# A nanobody against a bacterial isomerase-domain protein, one substitution at a time

The target is a bacterial glucosamine/galactosamine-6-phosphate isomerase domain-containing protein, and the binder is a nanobody.

Target sequence: MRHLKYNQLSVEIAASDRELGEAAAADLANVISEELAKKDEIAIIMALGAAQDAFYTAIKARSDIEWSRITVLHVDTYMGVAESREESGASRMRKHLLDEVKPKAFFPMRGDHEPVEEELARYTKLYNELDPVLCVVGIGNSGHLAFNDPPADFDTRDIIRVVFLDETTRKQIDSRGYFKSYEEVPRYGLSLTMHALLKPKRVLALVHDENKAGVIKQILEGPVTFMCPASLLQQSPNAVLYLNEPAASQLSPR

Starting nanobody sequence: QVQLVESGGGSVQAGGSLRLSCAASGYTSKYVVIAWFRQAPGKGDERVAVILTGFGTTNYADSVKGRFTISQDNAKNTVYLQMNSLKPEDTALYYCASDYFSGYNIKYTNWGQGTQVTVSS

Predicted complex (target, then binder):
Amino acid sequence: MRHLKYNQLSVEIAASDRELGEAAAADLANVISEELAKKDEIAIIMALGAAQDAFYTAIKARSDIEWSRITVLHVDTYMGVAESREESGASRMRKHLLDEVKPKAFFPMRGDHEPVEEELARYTKLYNELDPVLCVVGIGNSGHLAFNDPPADFDTRDIIRVVFLDETTRKQIDSRGYFKSYEEVPRYGLSLTMHALLKPKRVLALVHDENKAGVIKQILEGPVTFMCPASLLQQSPNAVLYLNEPAASQLSPR
Amino acid sequence: QVQLVESGGGSVQAGGSLRLSCAASGYTSKYVVIAWFRQAPGKGDERVAVILTGFGTTNYADSVKGRFTISQDNAKNTVYLQMNSLKPEDTALYYCASDYFSGYNIKYTNWGQGTQVTVSS
Repeated sequence: MRHLKYNQLSVEIAASDRELGEAAAADLANVISEELAKKDEIAIIMALGAAQDAFYTAIKARSDIEWSRITVLHVDTYMGVAESREESGASRMRKHLLDEVKPKAFFPMRGDHEPVEEELARYTKLYNELDPVLCVVGIGNSGHLAFNDPPADFDTRDIIRVVFLDETTRKQIDSRGYFKSYEEVPRYGLSLTMHALLKPKRVLALVHDENKAGVIKQILEGPVTFMCPASLLQQSPNAVLYLNEPAASQLSPR
Repeated sequence: QVQLVESGGGSVQAGGSLRLSCAASGYTSKYVVIAWFRQAPGKGDERVAVILTGFGTTNYADSVKGRFTISQDNAKNTVYLQMNSLKPEDTALYYCASDYFSGYNIKYTNWGQGTQVTVSS
């Protein structure tokens, strides 16, 4: 595990996906243990993504996480897709993790709820009451967190918003095969804002794959800019970016 | 009756700025999708920016990201397109389009007449 620092951001570069997953799981377990020593129960924000497979394997293998004291919030959802559908992030998160570890509660966003402003209000209230202590996210091909596509709003203090899904994001969704065609990929989503994702006491960002190496170079070595949303992590001393070597392959020496 | 009236077009040298306005009237909801499109000579229509009024959400074409900003006034009567760092390839007829927000599709049933922007080198 190589340790680097870019501005205020700690970066950990693992030799393998397994090492990445185990290190991030240990970091998560330590934060949970520390917070549960202070509180009867806590909330955390979780994302689903391919970068998280080794992480989910590692956290399921641990016996020191008291899931029955943990409420889970989600980072985003597609609009127009019921949470019960196989395509939903909620269904996939349950299948890959939550049905096994059995948290106290899981509150997905209701992407198909009408009118949408009621769901925005409900999730805002929920987030504020739970005050999550930890956020686990991936980073997308546009440098985005959740659906905060560039240009991202770094200034809003809203918790959740209706977002447009940009062409890069919609193509990435299409490539996963969840929808019959690109034309059927949703055009809107609900997303926690950059403010809401970065507010928790600890932020774990996990990225693997060489196809992300270019955007990782921009995030770490470029300026902090709304045109590369995850570049805001450079100003986040509460964040750690976990990479494998392929994802780090375009970083300048030292 | 919904009406869209554009203004603010004109000629400017490369590197300059213009601010376009789209005055929208006749909507009975604060949740409206309003987009700026452009049509350059010999090219098809391009949606350059879109705003979801009431929510404040915006999106941009890759060709204009970081240079153009779409916004609305607090009274929700007018949507603006601030165009900075203009290039000759930004020369086009700019027009706005709109519809009531729907969570399922993006559709535009109302169209403005447009305002010409010319960027000289």

Every structure and every outcome below was computed, not measured, so whether any of these nanobodies really binds is unknown.

## Step 1: T57A

Position 57 (counting straight along the nanobody chain) lies in CDR2. In the starting design, the T57 side chain hydrogen-bonded to the backbone of the target's V162 and also lay against V162, V163 and F164. The substitution replaced it with alanine, which is smaller and cannot make a side-chain hydrogen bond.

T57A was a better predicted binder than the starting design and became the working design. A57 kept only the contact with the target's F164. The contacts do not explain the gain, since on paper the change gave up a hydrogen bond and two neighbors. At most, they suggest that the threonine's polar contact was not essential here.

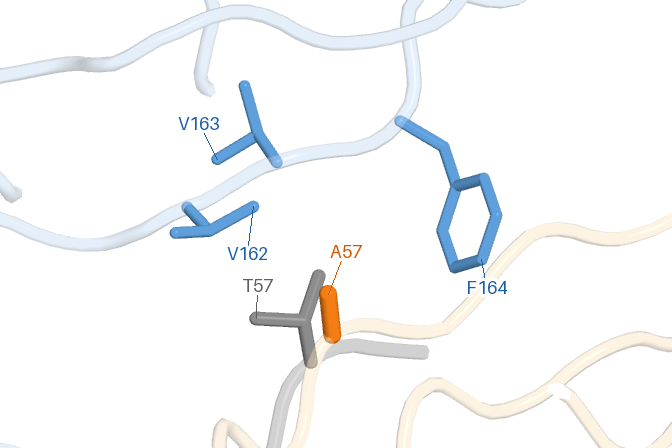
T57A, with the old side chain in gray, the new one in orange, and the target's V162, V163 and F164 in blue. In every panel, a dashed line is a polar contact in that particular model; the text counts only contacts that most of the models share.

## Step 2: F55L

F55, also in CDR2, placed its aromatic ring against the target's V116, L120 and V162, a greasy group of side chains. Leucine is still hydrophobic, but smaller and not aromatic.

Predicted binding was about the same, so F55 stayed in the working design. L55 faced the same three target residues, but only lightly. Keeping the position hydrophobic probably offset the thinner contact.

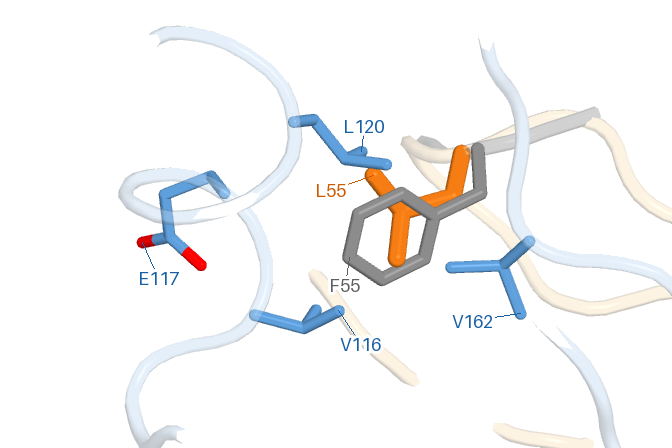
F55L beside the target's V116, E117, L120 and V162.

## Step 3: T58I

T58, the CDR2 residue next to the alanine gained in step 1, made only slight contact with the target's F164. Isoleucine offered a larger and fully hydrophobic side chain.

The modelled interface neither improved nor deteriorated appreciably, and T58 was kept. I58 touched F164 as lightly as the threonine had. Elsewhere, the nanobody's K65 lost its salt bridge with the target's D166, without a clear effect on the outcome. The added bulk probably counted for little because it found no new target surface.

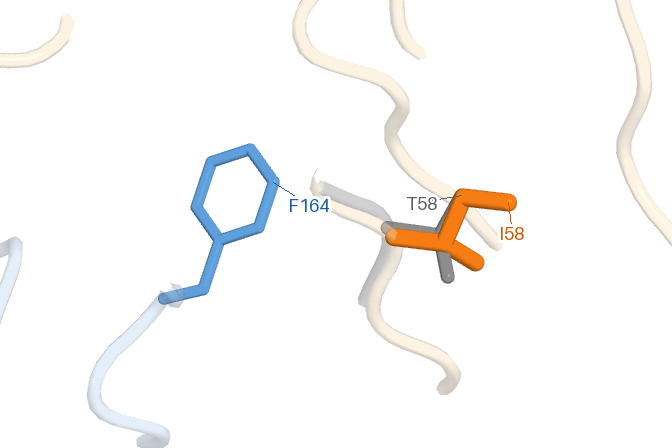
T58I beside the target's F164.

## Step 4: F101T

F101 sits in CDR3. In the working design its ring rested against the target's M79, V116 and Y188. Threonine is smaller and polar, and has no ring.

This variant scored far below the working design, and F101 was retained. The model did not settle on a reliable placement for the variant, so no new contacts can be read from it. A likely reason is the loss of a large hydrophobic side chain from a mostly hydrophobic patch.

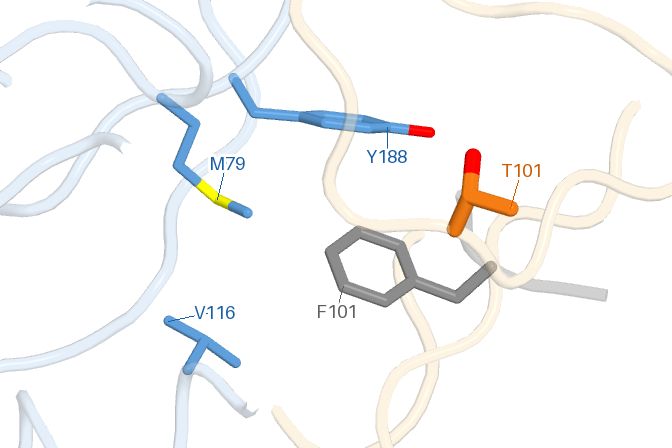
F101T beside the target's M79, V116 and Y188.

## Step 5: G103I

G103 is two residues further along CDR3. With no side chain, it made only marginal contact with the target's M79 and Y188. Isoleucine put a branched hydrophobic side chain at this position.

G103I was a far better predicted binder than the working design and replaced it, so the working design now carried both A57 and I103. I103 made firm contact with the target's M79, G80, D112 and E114, and the nanobody's L52 gained a contact with Y188. The new side chain probably helped by filling space that glycine had left empty, with M79 as its most obviously hydrophobic partner.

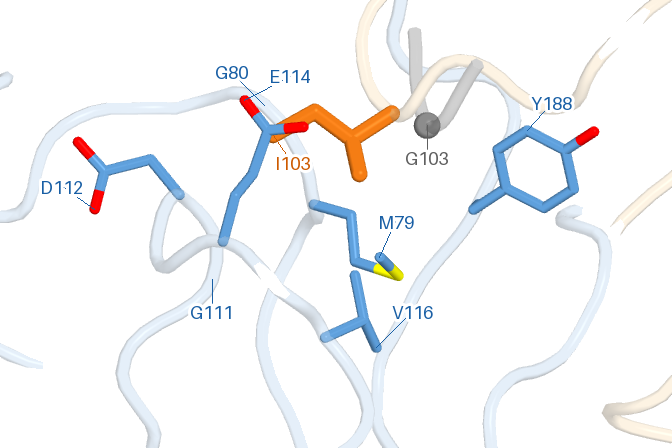
G103I beside the target's M79, G80, G111, D112, E114, V116 and Y188.

## Step 6: F101L

Position 101 was changed again, now with I103 nearby. F101 lay against the target's V116 and Y188 in this working design. Leucine keeps the hydrophobic character but loses the aromatic ring.

Predicted binding was weaker, and F101 stayed. L101 still reached Y188 but no longer V116. Hydrophobicity alone does not seem to be enough here; the size or aromaticity of phenylalanine probably matters too.

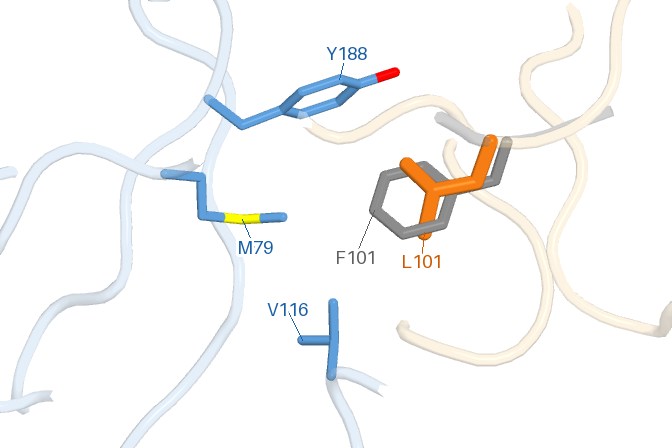
F101L beside the target's M79, V116 and Y188.

## Step 7: F55L

The substitution from step 2 was repeated in the newer working design, where F55 touched the target's E117 as well as V116, L120 and V162.

Once more the variant was predicted to bind about as well as its parent, and F55 was kept. L55 had only light contact with V116, L120 and V162, and the nanobody's L52 lost its contact with Y188. As before, a smaller hydrophobic side chain seems to be tolerated at this position.

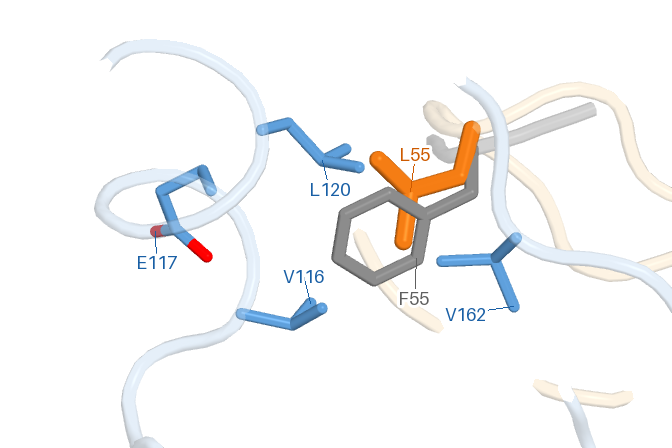
F55L in the design carrying A57 and I103, beside the target's V116, E117, L120 and V162.

## Step 8: Y31N

Y31, in CDR1, lay against the target's E117. Asparagine is smaller and has no ring, but it is polar and uncharged.

The two designs were nearly indistinguishable in the prediction, so Y31 remained. N31 formed a hydrogen bond with E117 in place of the tyrosine's broader contact. One kind of interaction probably compensated for the other, as a polar, uncharged group suits an acidic neighbor.

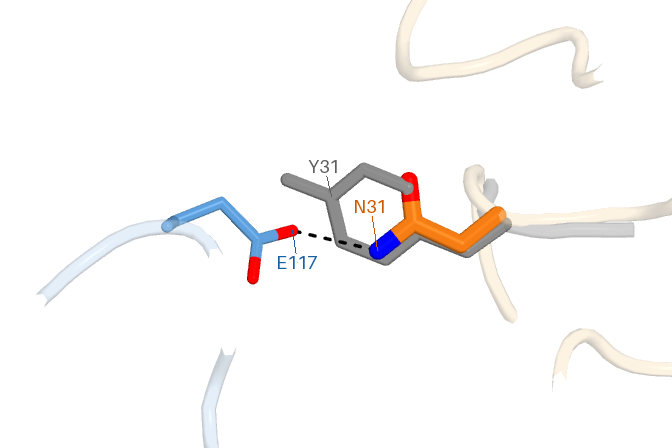
Y31N beside the target's E117.

## Step 9: F55Y

Here F55, still set against the target's V116, E117, L120 and V162, became tyrosine. This keeps the aromatic ring and adds a hydroxyl group.

The modelled interface was essentially unchanged in quality, and the phenylalanine was kept. Y55 held its contacts with V116, L120 and V162 and formed a hydrogen bond with E117. That bond brought no clear predicted gain; the retained ring probably accounts for the substitution being tolerated.

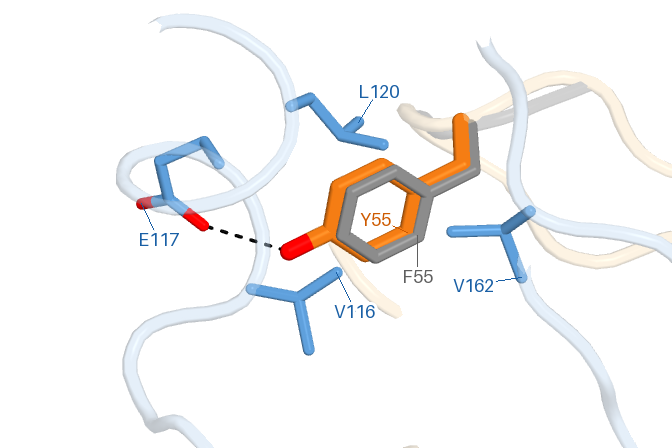
F55Y beside the target's V116, E117, L120 and V162.

## Step 10: I106L

I106, near the end of CDR3, lay against the target's F164, R187 and Y188. Leucine has the same number of carbons, branched differently.

There was no meaningful difference in predicted binding, and I106 stayed in the working design. L106 kept F164 and R187 but lost Y188. Its similar size and hydrophobicity probably explain why so little changed.

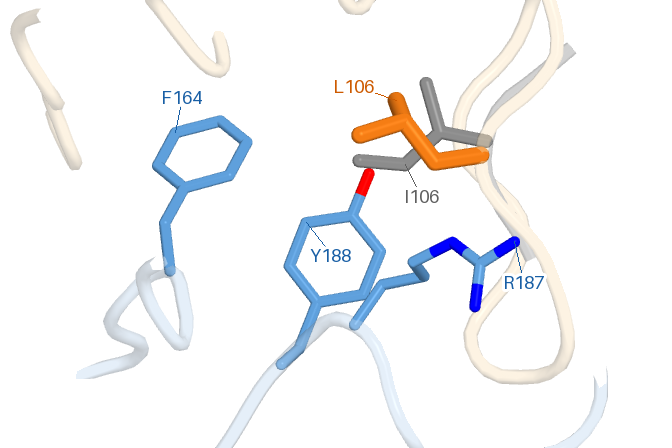
I106L beside the target's F164, R187 and Y188.

## Step 11: I106G

The same isoleucine, with the same three target neighbors, was replaced by glycine, which removed the side chain altogether.

The predicted interface deteriorated sharply, and the substitution was rejected. G106 had only slight contact with R187. Nearby, the nanobody's Y104 gained a contact with Y188, and the backbone of N105 formed a hydrogen bond to R187, but I103 lost M79, G80 and D112. The absence of a hydrophobic side chain at 106 is the likely root of the loss, made worse by the contacts that I103 gave up.

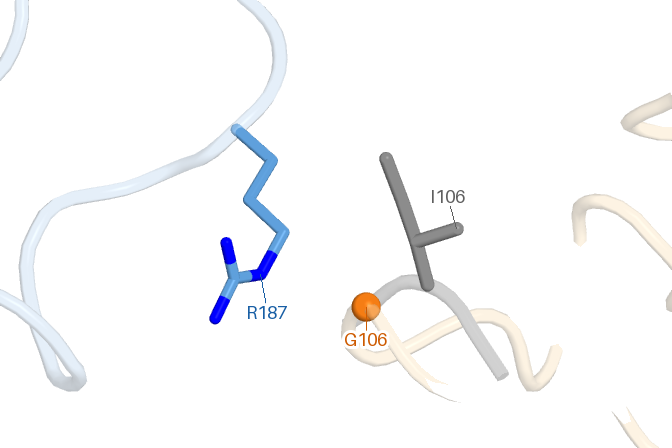
I106G beside the target's R187, with the old binder laid onto the new pose.

## Step 12: F55N

F55, with its four target neighbors V116, E117, L120 and V162, became asparagine, which is smaller and polar.

This was a poorer predicted binder than the working design, which stayed as it was. N55 kept only V162, and the nanobody's L52 lost its contact with Y188. Because L52 had lost the same contact in step 7 without a clear penalty, the likelier cause is a polar group facing mostly hydrophobic neighbors.

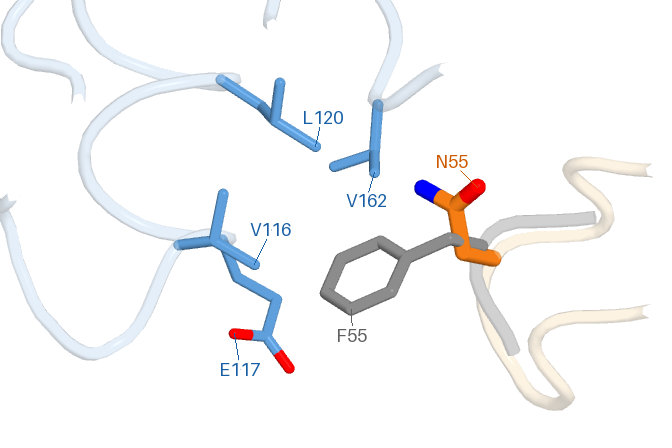
F55N beside the target's V116, E117, L120 and V162.

## Step 13: F55D

At the same position, and against the same four target residues, phenylalanine was replaced by aspartate, which is close to asparagine in size but negatively charged.

The variant scored far below the working design, and F55 was retained. Its modelled placement was too uncertain for contacts to be read. A negative charge set among hydrophobic residues and close to the acidic E117 is a plausible reason.

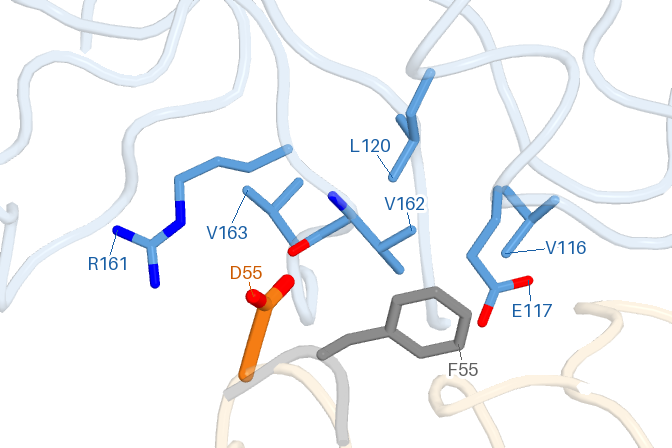
F55D beside the target's V116, E117, L120, R161, V162 and V163.

## Step 14: T58M

T58, which still touched the target's F164 only lightly, became methionine, a longer and more flexible hydrophobic residue.

Predicted binding held level, and T58 was kept. M58 made the same slight contact with F164. As with isoleucine in step 3, the extra hydrophobic reach seems to have found little to hold.

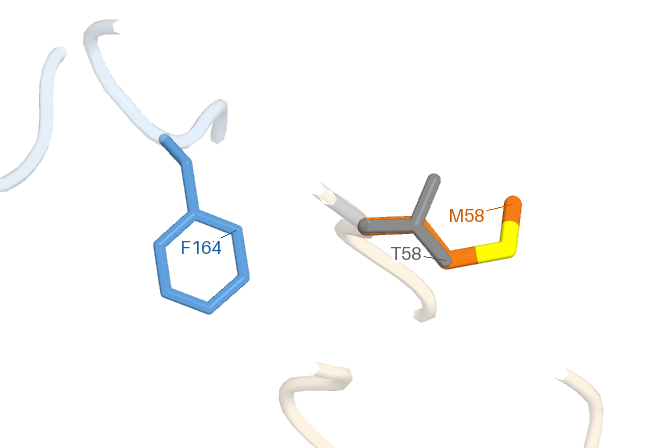
T58M beside the target's F164.

## Step 15: F101V

F101, in contact with the target's V116 and Y188, was replaced by valine, which is hydrophobic but much smaller.

Predicted binding was weaker, so the phenylalanine remained. V101 had no lasting contact with the target. The side chain is probably too short to replace the ring.

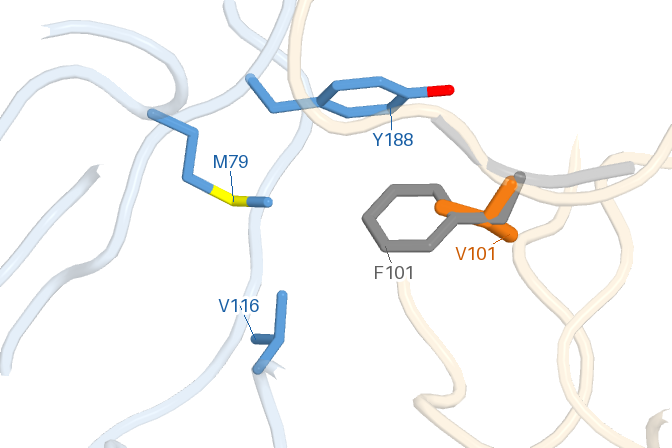
F101V beside the target's M79, V116 and Y188.

## Step 16: L52Q

L52, in CDR2, lay against the target's F164 and Y188. Glutamine is similar in size but polar.

The modelled interface was far poorer, and L52 was kept. The variant's placement was not dependable, so its contacts cannot be described. With size roughly matched, the likely problem is a polar group set against two aromatic residues.

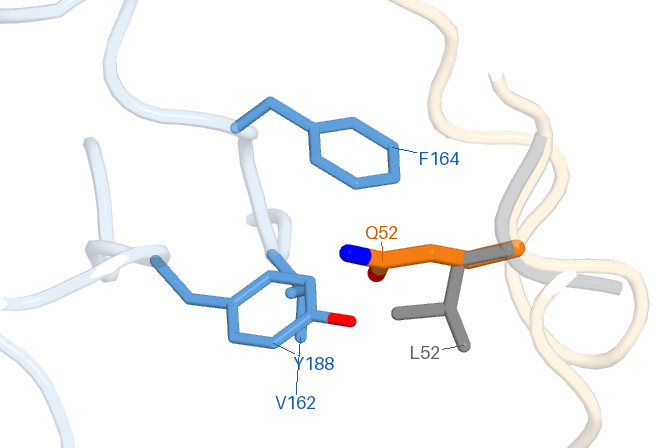
L52Q beside the target's V162, F164 and Y188, with the variant laid onto the earlier design's pose.

## Step 17: A57P

The alanine introduced in step 1, which touched only the target's F164, became proline, a bulkier and more rigid residue.

The variant scored about level with the working design, so A57 stayed. P57 touched V162, V163 and F164, and the nanobody's V33 gained a contact with F164. These extra contacts brought no clear predicted benefit, and the model gives no reason why.

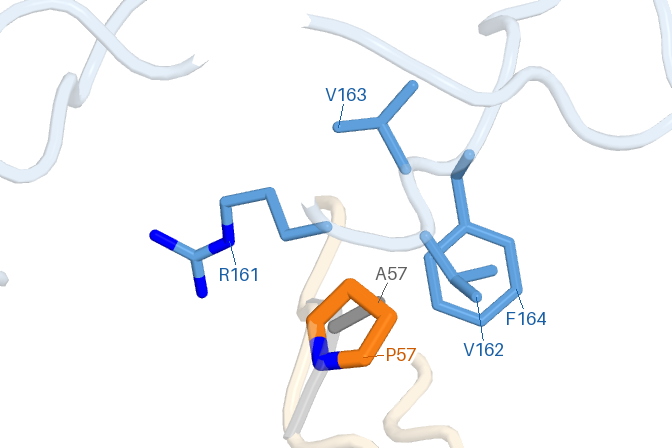
A57P beside the target's R161, V162, V163 and F164.

## The final design

The best design overall was the one reached at step 5, the starting nanobody with T57A and G103I. It is a far better predicted binder than the starting design, and its modelled interface is confident.

Final nanobody sequence: QVQLVESGGGSVQAGGSLRLSCAASGYTSKYVVIAWFRQAPGKGDERVAVILTGFGATNYADSVKGRFTISQDNAKNTVYLQMNSLKPEDTALYYCASDYFSIYNIKYTNWGQGTQVTVSS

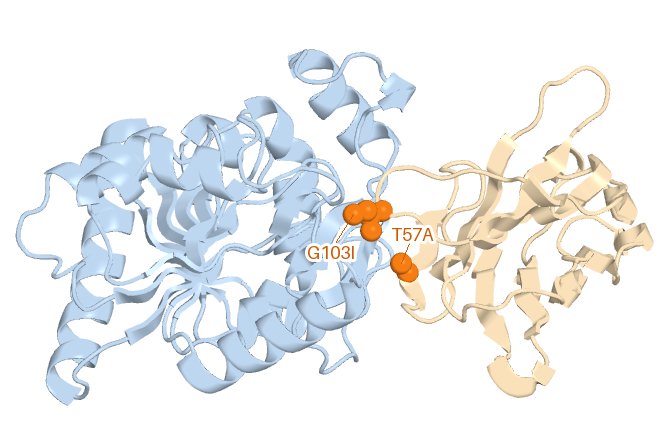
The whole final complex, with the target in pale blue, the binder in pale orange, and the side chains that differ from the start as orange spheres.

## What this target wants from a binder

The predictions favor a hydrophobic CDR2 and CDR3 surface against this site. In CDR3, position 101 calls for phenylalanine: leucine, valine and threonine all scored lower. Position 106 needs a hydrophobic side chain, with isoleucine and leucine about equal and glycine far worse. At 103, isoleucine was much better than glycine, though no other side chain was tried there.

In CDR2, position 55 accepts phenylalanine, tyrosine or leucine next to the target's V116, L120 and V162. Asparagine is poorer there, and aspartate, close to the acidic E117, is worse still. Position 52 favors leucine over glutamine beside F164 and Y188. At 57, alanine was preferred to threonine and proline did equally well, for reasons the contacts leave open.

Positions 31 and 58 were more forgiving of the few changes tried. The main things to avoid are polar or charged groups at 52 and 55, and lost side-chain bulk at 101 and 106. More contacts or an added hydrogen bond did not reliably mean stronger predicted binding.